Substitutions in a nanobody against a Chthoniobacter protein

The target was the secretion system C-terminal sorting domain-containing protein from Chthoniobacter: MKTFLHALLSVLFLGLGISHAQDYSALPFPVSLGGQAAVYNKSEPFAKIANAVKNDAAIEISAQGNPIIINVNKVDDKGQAAPGASPAVIILQGTSKGSLAGTMDKQKLAPGNYMLSVIADGKTATILFKIE

The starting nanobody, numbered sequentially along its chain: QVQLQESGGGLVQAGDSLRLSCAASGRTELIFAMGWFRQAPGKEREFVAGISVKKGTPHYADFVKGRFTISRDNVKNTVYLQMNSLKPEDTAVYYCAALALLPGETPSPFFVYWGQGTQVTVSS

The predicted pose of the binder on its target:
């Protein structure tokens, strides 16, 4: 899992001239949702938020870089996206703070399991969480 | 793999219009959103406009203030940025971006694909 994810991230960055020597992690910078910090165990392919959050929960990103691109995708309890998924997108520009309500096409997020992908400063944080 | 090719940049005067195009090729079925970013020398890249593939709802950065319009041609897998009332501060390299989701993985990885950029220069 980890080796395959690193290979996919390396392929993505080759189009931008980024080196394969980068150390890839599922939580390369701190992220919090609804006041809960994401927790990462290096043996797992994603970080987690411990308790369910509201569909308008605050997002806080501790990363350099602008803009921050956030993808929010509904997943099953194992973190796998359904075929034909249409992720919600949140763009943070001039700020590292936002809300799950700030989706680009104004999607309201239903209760369920989600994967949050935060792209900042050439790195990607990947976080499993639940909306109540 | 997704490839993006921008076109339509150039040198214009303040008040002029330009239309940028971005054609996507390769595994375009994986794309769920496309958009435009720009970067002026010595500045960070900034979001300009985005559009989702499925819903087609456009979204704009605040500085656009109604001057730019993003649109998409589903058949050609092409997005456009119509830029009206151009100002010298719009001078930048404009990059097309596409967001893609690769199914069948746990977690399913997200990719951002970038074009090479097209220069827009607005003289006073």
């Amino acid at each position: 899992m980890k080796t395959f994810l690193h290979a996919l991230l390396s392929v993505l960055f080759l189009g931008l001239g980024i080196s394969h020597a980068q150390d890839y992690s599922a939580l390369p910078f701190p992220v919090s949702l609804g006041g809960q910090a994401a927790v990462y165990n290096k043996s797992e392919p994603f970080a987690k938020i411990a308790n369910a959050v509201k569909n308008d929960a605050a997002i806080e990103i501790s990363a350099q870089g602008n803009p921050i691109i956030i993808n929010v995708n509904k997943v099953d309890d194992k973190g796998q996206a359904a075929p034909g998924a249409s992720p919600a997108v949140i763009i943070l520009q001039g700020t590292s703070k936002g809300s799950l309500a700030g989706t680009m096409d104004k999607q309201k997020l239903a209760p369920g399991n989600y994967m949050l992908s935060v792209i900042a400063d050439g790195k990607t944080a990947t976080i499993l969480f639940k909306i109540e | 793999q997704v490839q993006l090719q921008e076109s339509g940049g150039g040198l214009v005067q303040a008040g002029d219009s330009l239309r940028l195009s971005c054609a996507a090729s390769g595994r375009t079925e994986l794309i769920f959103a496309m958009g435009w970013f720009r970067q002026a020398p010595g500045k960070e890249r900034e979001f300009v406009a985005g559009i989702s593939v499925k819903k087609g709802t456009p979204h704009y950065a605040d500085f656009v203030k109604g001057r730019f319009t993003i649109s998409r041609d589903n058949v050609k897998n092409t997005v456009y940025l119509q830029m009206n009332s151009l100002k010298p501060e719009d001078t930048a390299v404009y990059y097309c971006a596409a967001l893609a989701l690769l199914p069948g993985e746990t977690p399913s990885p997200f990719f951002v694909y970038w074009g090479q950029g097209t220069q827009v220069t607005v003289s006073s």

All structures and binding effects described here were computed, not measured.

The first mutant combined Glu105→Asp, Phe110→Met and Phe111→Val in CDR3 and ranked far lower than the start, which remained the working design. Phe110 had rested on the target's Asn71, Asn73, Pro87 and Ser117. Methionine reached Ile119 but left Asn73 and Pro87, perhaps because a flexible chain covers this surface less well than a flat ring. The other substituted positions had little contact to lose.

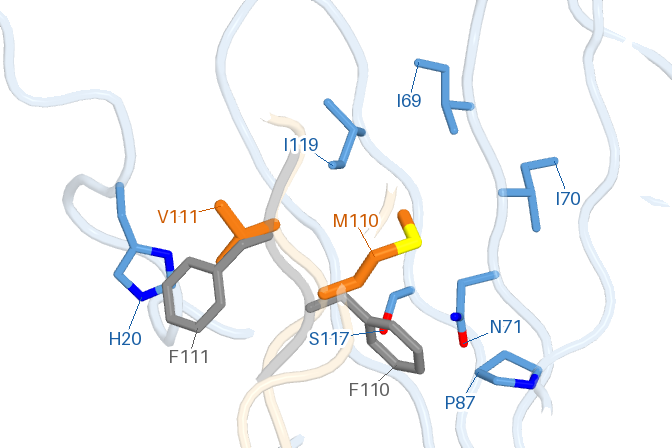
Phe110→Met and Phe111→Val, with old side chains in gray, new ones in orange and target residues, including Asn71, Pro87 and Ile119, in blue. In every panel, a dashed line is a polar contact in that particular model; the text goes by what most predictions agree on, which may be fewer bonds.

With Phe32→Trp and Ala33→Met in CDR1 and Pro107→Asn in CDR3, the modelled interface deteriorated sharply. Trp32 lost the target's Asn71, while Met33 gained a hold on its Met104. Pro107 had fitted against the target's Pro45, Phe46, Met115 and Thr126, but in a shifted pose asparagine kept only Phe46, suggesting that a small polar group suited this largely greasy patch poorly.

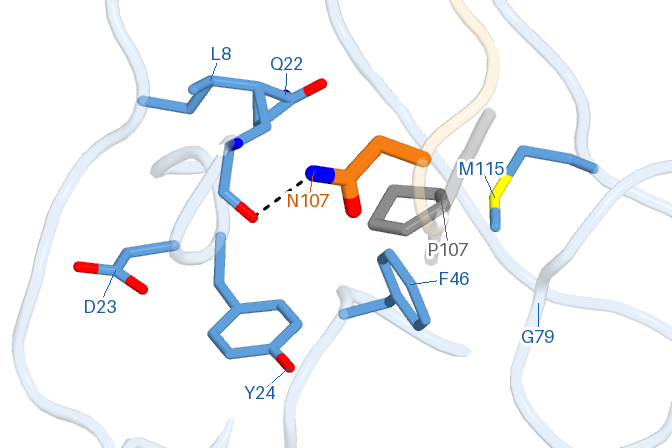
Pro107→Asn near the target's Tyr24, Phe46 and Met115.

The mutant carrying Ala33→Phe, Gly104→Ile and Glu105→Gly scored above the start and became the working design. Alanine had only grazed the target's Val89 and Met104, whereas Phe33 packed against both, plausibly filling a hydrophobic gap. The new Ile104 and Gly105 made little contact. In CDR2, His59 gained hydrogen bonds to the target's Asp105 and Met104 backbone.

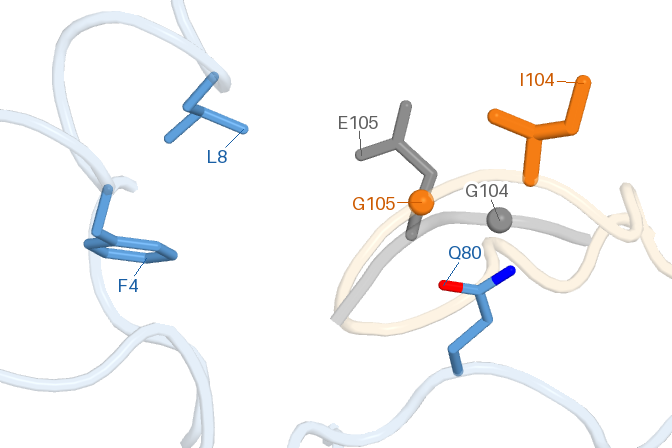
Glu105→Gly and Gly104→Ile with the target's Phe4, Leu8 and Gln80.

Ser52→Val, Leu101→Gln and Val112→Phe together were expected to give a much weaker binder. Valine has no hydroxyl, so the hydrogen bond from Ser52 in CDR2 to the target's Asp105 vanished. Gln101 hydrogen-bonded to the target's Asn73 but gave up leucine's packing on Pro87. Phe112 added the target's Ile69, evidently without compensating.

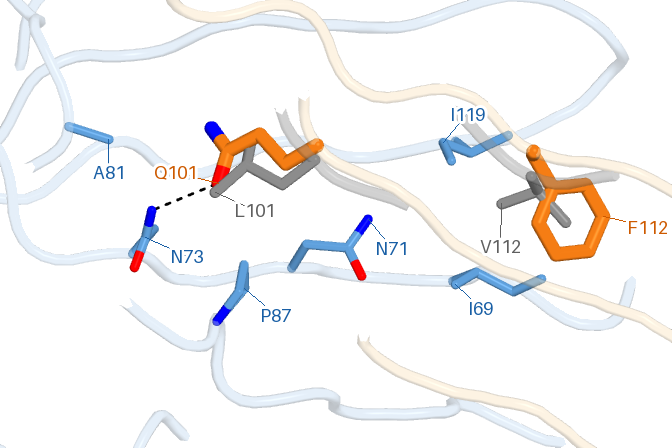
Leu101→Gln and Val112→Phe beside the target's Ile69, Asn73, Pro87 and Ile119.

Next came Phe32→Tyr, Pro107→Tyr and Ser108→Pro, which ranked lower than the working design. Tyr32 added a hydrogen bond to the target's Asn71, but Ser108's bonds to the backbone of the target's Gly79 and Ala81 disappeared. Proline has neither a hydroxyl nor a backbone NH to donate. Both new CDR3 residues leaned on the target's Tyr24, and Thr106 let go of its Lys78.

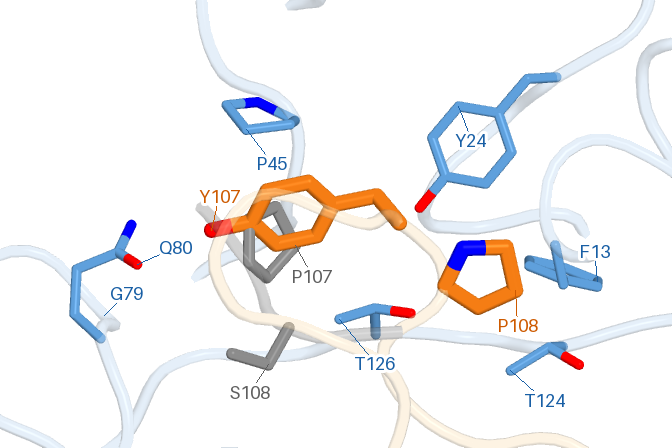
Pro107→Tyr and Ser108→Pro near the target's Tyr24, Pro45 and Gly79, with the old binder laid onto the new pose.

A mutant with Phe32→Lys, Gly105→Tyr and Thr106→Gln scored far below the working design. Tyr105 reached the target's helical Leu9 and Leu12, and Gln106 hydrogen-bonded to its Gln80. However, Lys32 lost the target's Val89, a nonpolar partner probably ill suited to a charged residue, and CDR2 loosened its hold on the target's Asp105.

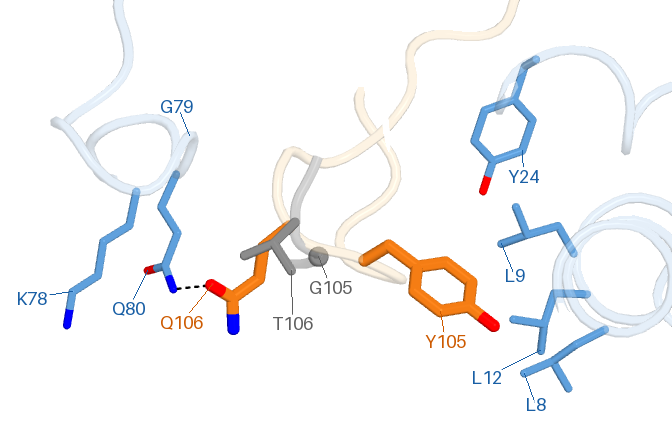
Gly105→Tyr and Thr106→Gln with the target's Leu9, Leu12, Lys78 and Gln80.

The modelled interface deteriorated badly with Lys54→Arg, Lys55→Arg and Ser108→Tyr. Both CDR2 arginines gained contacts, Arg54 with the target's Gly84 and Arg55 with its Gln107. Bulky Tyr108, though, abandoned serine's hydrogen bonds to the target's Gly79 and Ala81 for packing on Tyr24 and Thr126. The pose shifted and neighbouring CDR3 contacts were lost, which may have outweighed the gains.

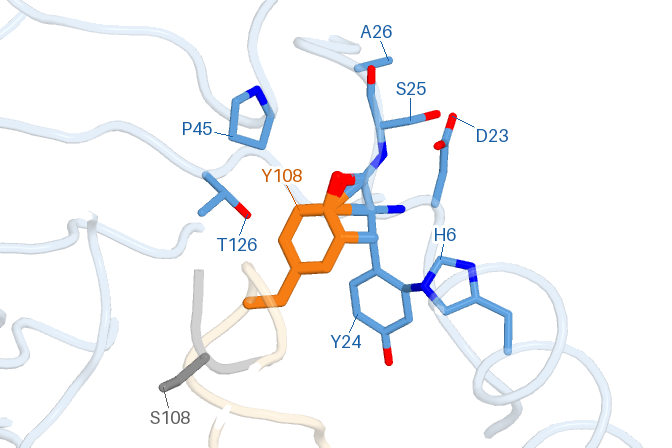
Ser108→Tyr near the target's Tyr24 and Thr126, with the old binder laid onto the new pose.

Phe33→Pro, Thr106→Val and Ser108→Met also ranked far lower, and no reliable binding arrangement emerged. With no new contacts to read, one can only suspect the loss of the ring against the target's Val89 and Met104, or of serine's hydrogen bonds.

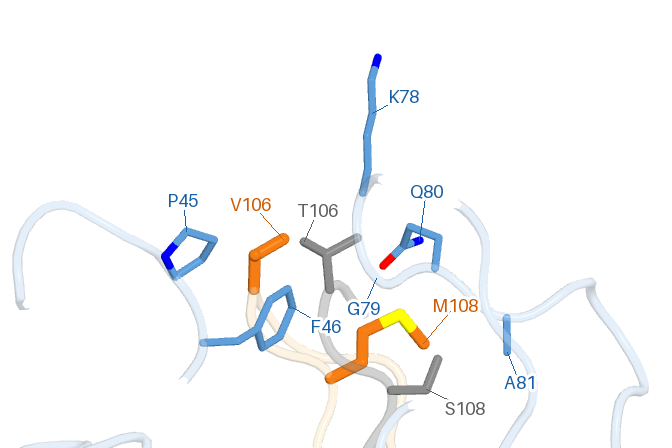
Ser108→Met and Thr106→Val with the target's Lys78, Gly79 and Ala81.

The combination of Thr57→Val, Leu99→Lys and Pro103→His was predicted to bind much more weakly and could not be placed on the target with confidence. Thr57 and Pro103 had been peripheral, but Leu99, at the base of CDR3, had sat on the target's strand residues Ile69 and Val89. Burying a charge there would probably be costly.

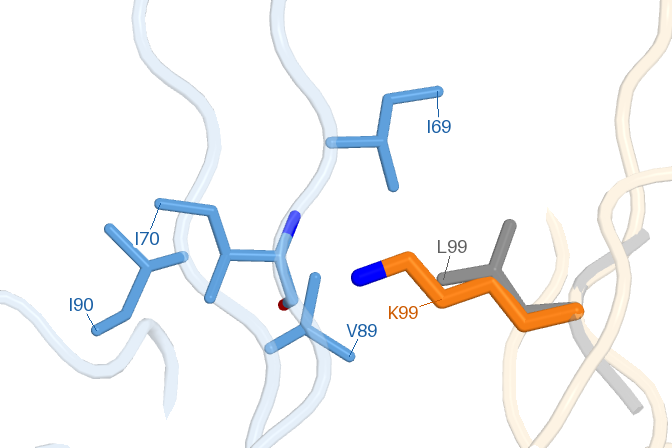
Leu99→Lys beside the target's Ile69 and Val89, with the mutant laid onto the earlier design's pose.

Lys55→Asn, Leu99→Val and Phe110→Leu scored well below the working design, by a large margin. Each side chain became smaller and lost a partner: Asn55 left the target's Asp105, Val99 left Ile69 and Val89, and Leu110 left Ile119. The pose shifted too. Hydrophobicity without enough reach seemed insufficient on these strands.

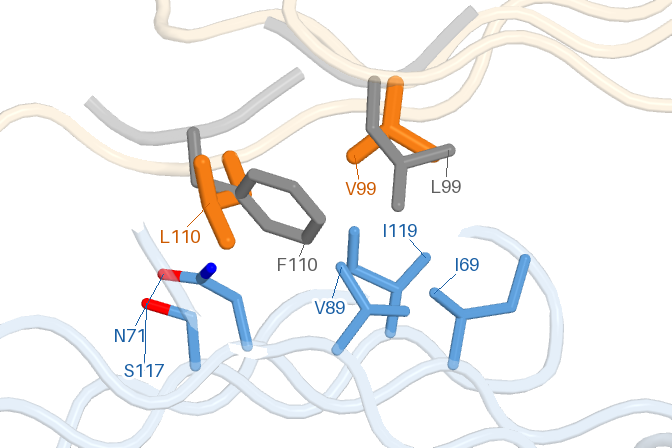
Phe110→Leu and Leu99→Val with the target's Ile69, Val89 and Ile119.

With Pro107→Tyr, Ser108→Pro and Pro109→Ile, the modelled interface improved, and this mutant became the working design. Pro109 had made no lasting contact, but in a shifted pose Ile109 nestled against the target's Leu9, Phe13 and Phe46. Tyr107 extended to the target's Leu5 and Gln80, and Pro108 lay on Val75, Gln80 and Ala81. Serine's hydrogen bonds were gone, but Thr106 now bonded to the target's Ala81 backbone. The same tyrosine and proline had ranked lower alongside Phe32→Tyr, so their value apparently depended on context, plausibly on Ile109 anchoring the loop to the helix.

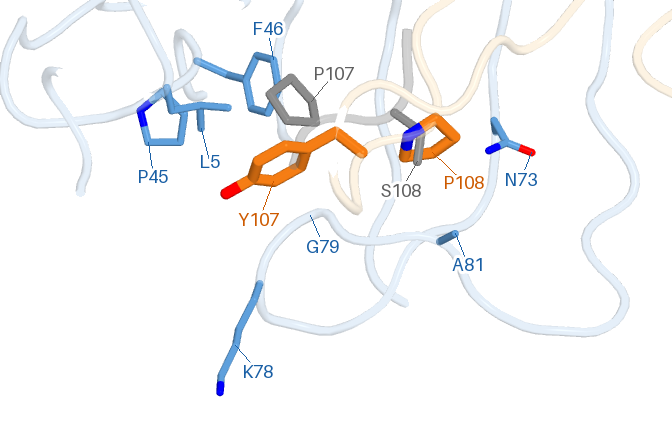
Pro107→Tyr and Ser108→Pro among the target's Leu5, Phe46, Gly79 and Ala81.

Thr106→Tyr, Ile109→Leu and Val112→Phe ranked far lower than this new working design. Tyr106 lost threonine's hydrogen bonds to the target's Gln80 and Ala81. Leu109 moved from the target's Leu9, Phe13 and Phe46 to Tyr24, and Phe112 lost Ile119. All this suggested a loop sensitive to side-chain shape as well as greasiness.

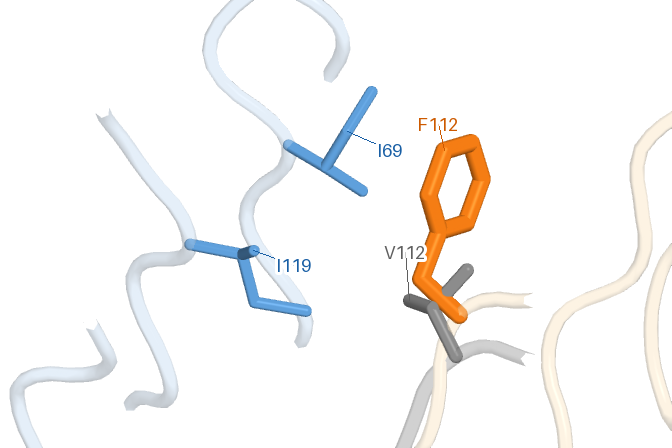
Val112→Phe beside the target's Ile69 and Ile119.

A much weaker binder was expected from Leu102→Thr, Phe110→Asn and Phe111→Tyr. Position 102 stayed out of contact. Asn110 hydrogen-bonded to the target's Asn73 but surrendered Ile69 and Ile119. Phe111, by now resting on the target's Phe13, Leu16 and Ile18, lost that cluster as tyrosine, and the pose moved. Added polarity probably suited neither hydrophobic patch.

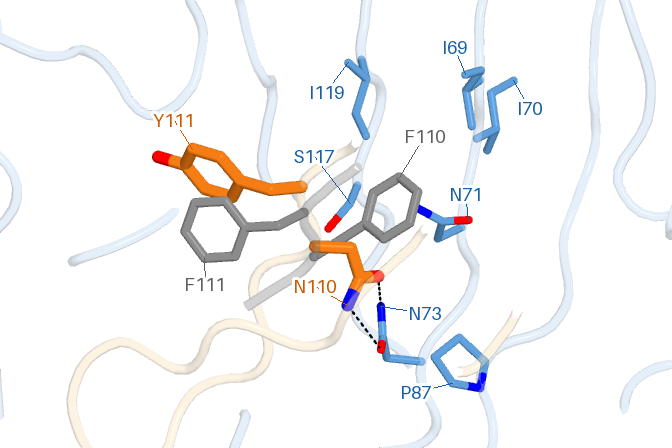
Phe110→Asn and Phe111→Tyr with the target's Ile69, Asn73 and Ile119.

The mutant bearing Thr57→Tyr, Tyr107→Asn and Phe110→Trp scored far below the working design. Tyr57 settled on the target's Asp105, but Asn107 only brushed Pro45 and Phe46, losing the aromatic ring's broad coverage. Trp110 traded the target's Ile69 and Ile119 for Asn73 and Pro87, which Leu101 vacated, as though crowded out by the larger ring.

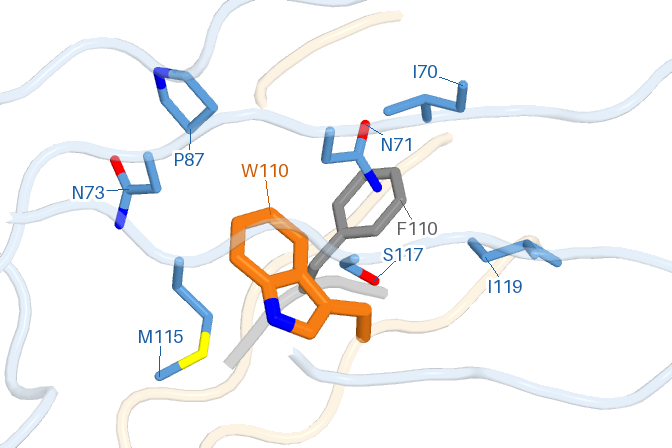
Phe110→Trp near the target's Asn73, Pro87 and Ile119.

After Thr57→Asp, Leu101→Pro and Ile104→Val, the modelled interface deteriorated severely. Ile104 had reached the target's Leu8 and Leu12 in the working design, and the shorter valine did not. Pro101 lost the target's Asn73 and Pro87. Asp57 made no stable contact and may have been repelled by the target's nearby Asp105.

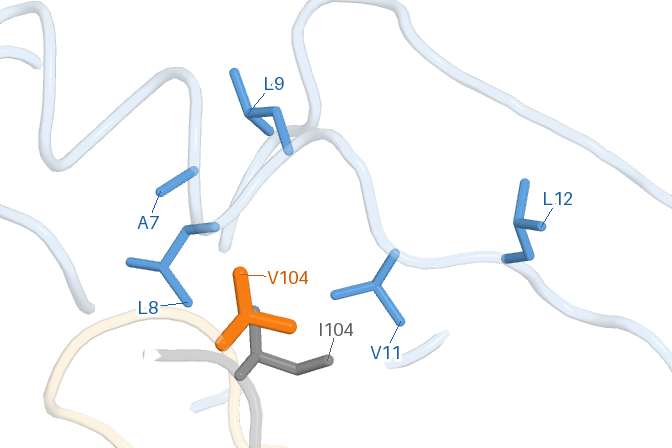
Ile104→Val beside the target's Leu8 and Leu12.

Phe33→Leu, Leu101→Gln and Tyr107→Phe ranked lower. Phe107 kept most of tyrosine's partners, apart from the target's Pro45. Leu33 lost the target's Val89 and only skimmed Met104, while Gln101 left Asn73 and Pro87. In the shifted pose Phe32 also left the target's Asn71 and Val89, so weaker packing on the strands was a plausible cause.

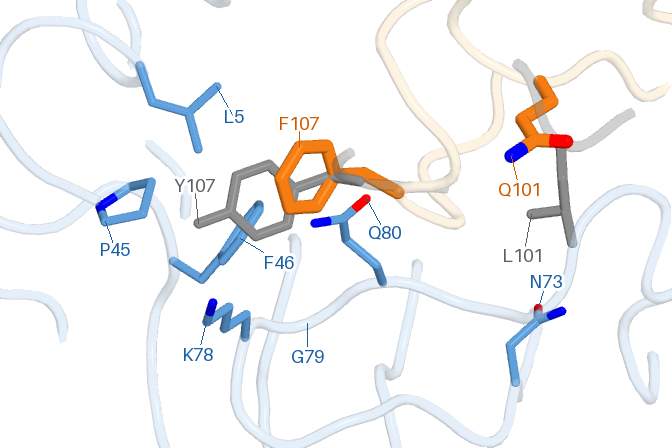
Tyr107→Phe and Leu101→Gln with the target's Pro45, Phe46 and Asn73.

Thr106→His, Phe110→Trp and Phe111→Ile were predicted to weaken binding greatly. His106 kept the backbone bond to the target's Ala81 but lost the hydrogen bond to Gln80. Trp110 again left the target's Ile69 and Ile119, despite bonding to Asn73. Ile111 dropped the target's Phe13 and Leu16, suggesting that this cluster needed phenylalanine's reach.

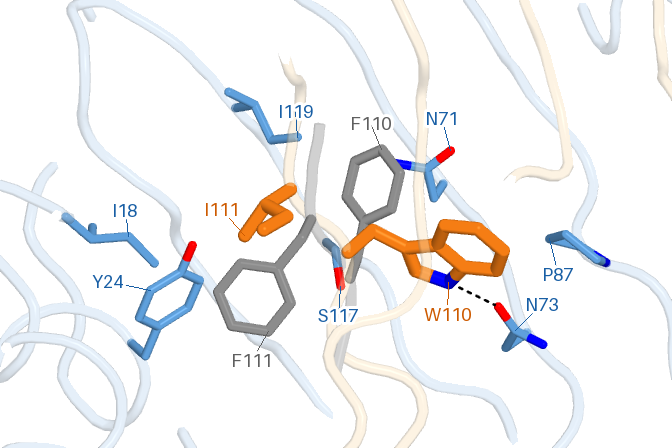
Phe110→Trp and Phe111→Ile with the target's Ile18, Asn73 and Ile119.

The best design overall carried Ala33→Phe, Gly104→Ile, Glu105→Gly, Pro107→Tyr, Ser108→Pro and Pro109→Ile. It ranked far higher than the start, with a confidently predicted interface.

Its sequence: QVQLQESGGGLVQAGDSLRLSCAASGRTELIFFMGWFRQAPGKEREFVAGISVKKGTPHYADFVKGRFTISRDNVKNTVYLQMNSLKPEDTAVYYCAALALLPIGTYPIFFVYWGQGTQVTVSS

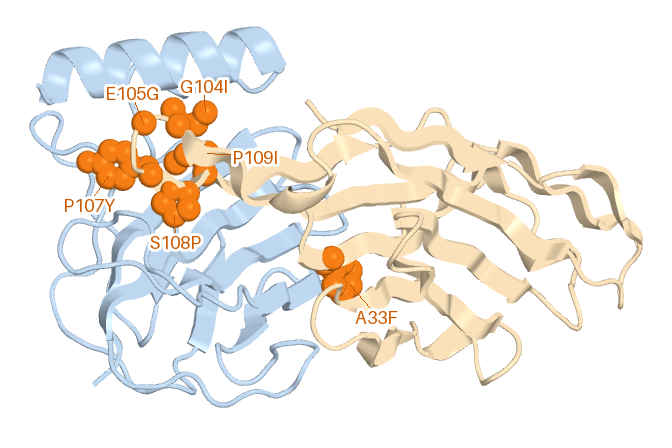
The final complex, with the target in pale blue, the binder in pale orange and side chains that differ from the start as orange spheres.

For this target, the predictions favored well-fitted hydrophobic packing, though substitutions always came in groups and individual preferences remain inferences. The target's strand face around Ile69, Val89, Ile91 and Ile119, with neighbouring Pro87 and Met104, was best covered by the binder's phenylalanines at 32, 33, 37, 47 and 110, leucines at 99 and 101, and Val112. The target's helical stretch from Leu5 to Leu16, together with Phe46, favored isoleucines at binder positions 104 and 109, an aromatic ring at 107 and phenylalanine at 111.

Polar groups were favored at the target's loops: the binder's Ser52, Lys55 and His59 around Asp105, and its Thr106 at Gln80 and Ala81, with Pro108 packed alongside. The models argued against charged or polar replacements on the hydrophobic patches, shorter side chains at 99 or 104, bulkier ones at 106 or 112, and replacing Phe110 with anything tried. A new hydrogen bond repeatedly failed to make up for lost packing.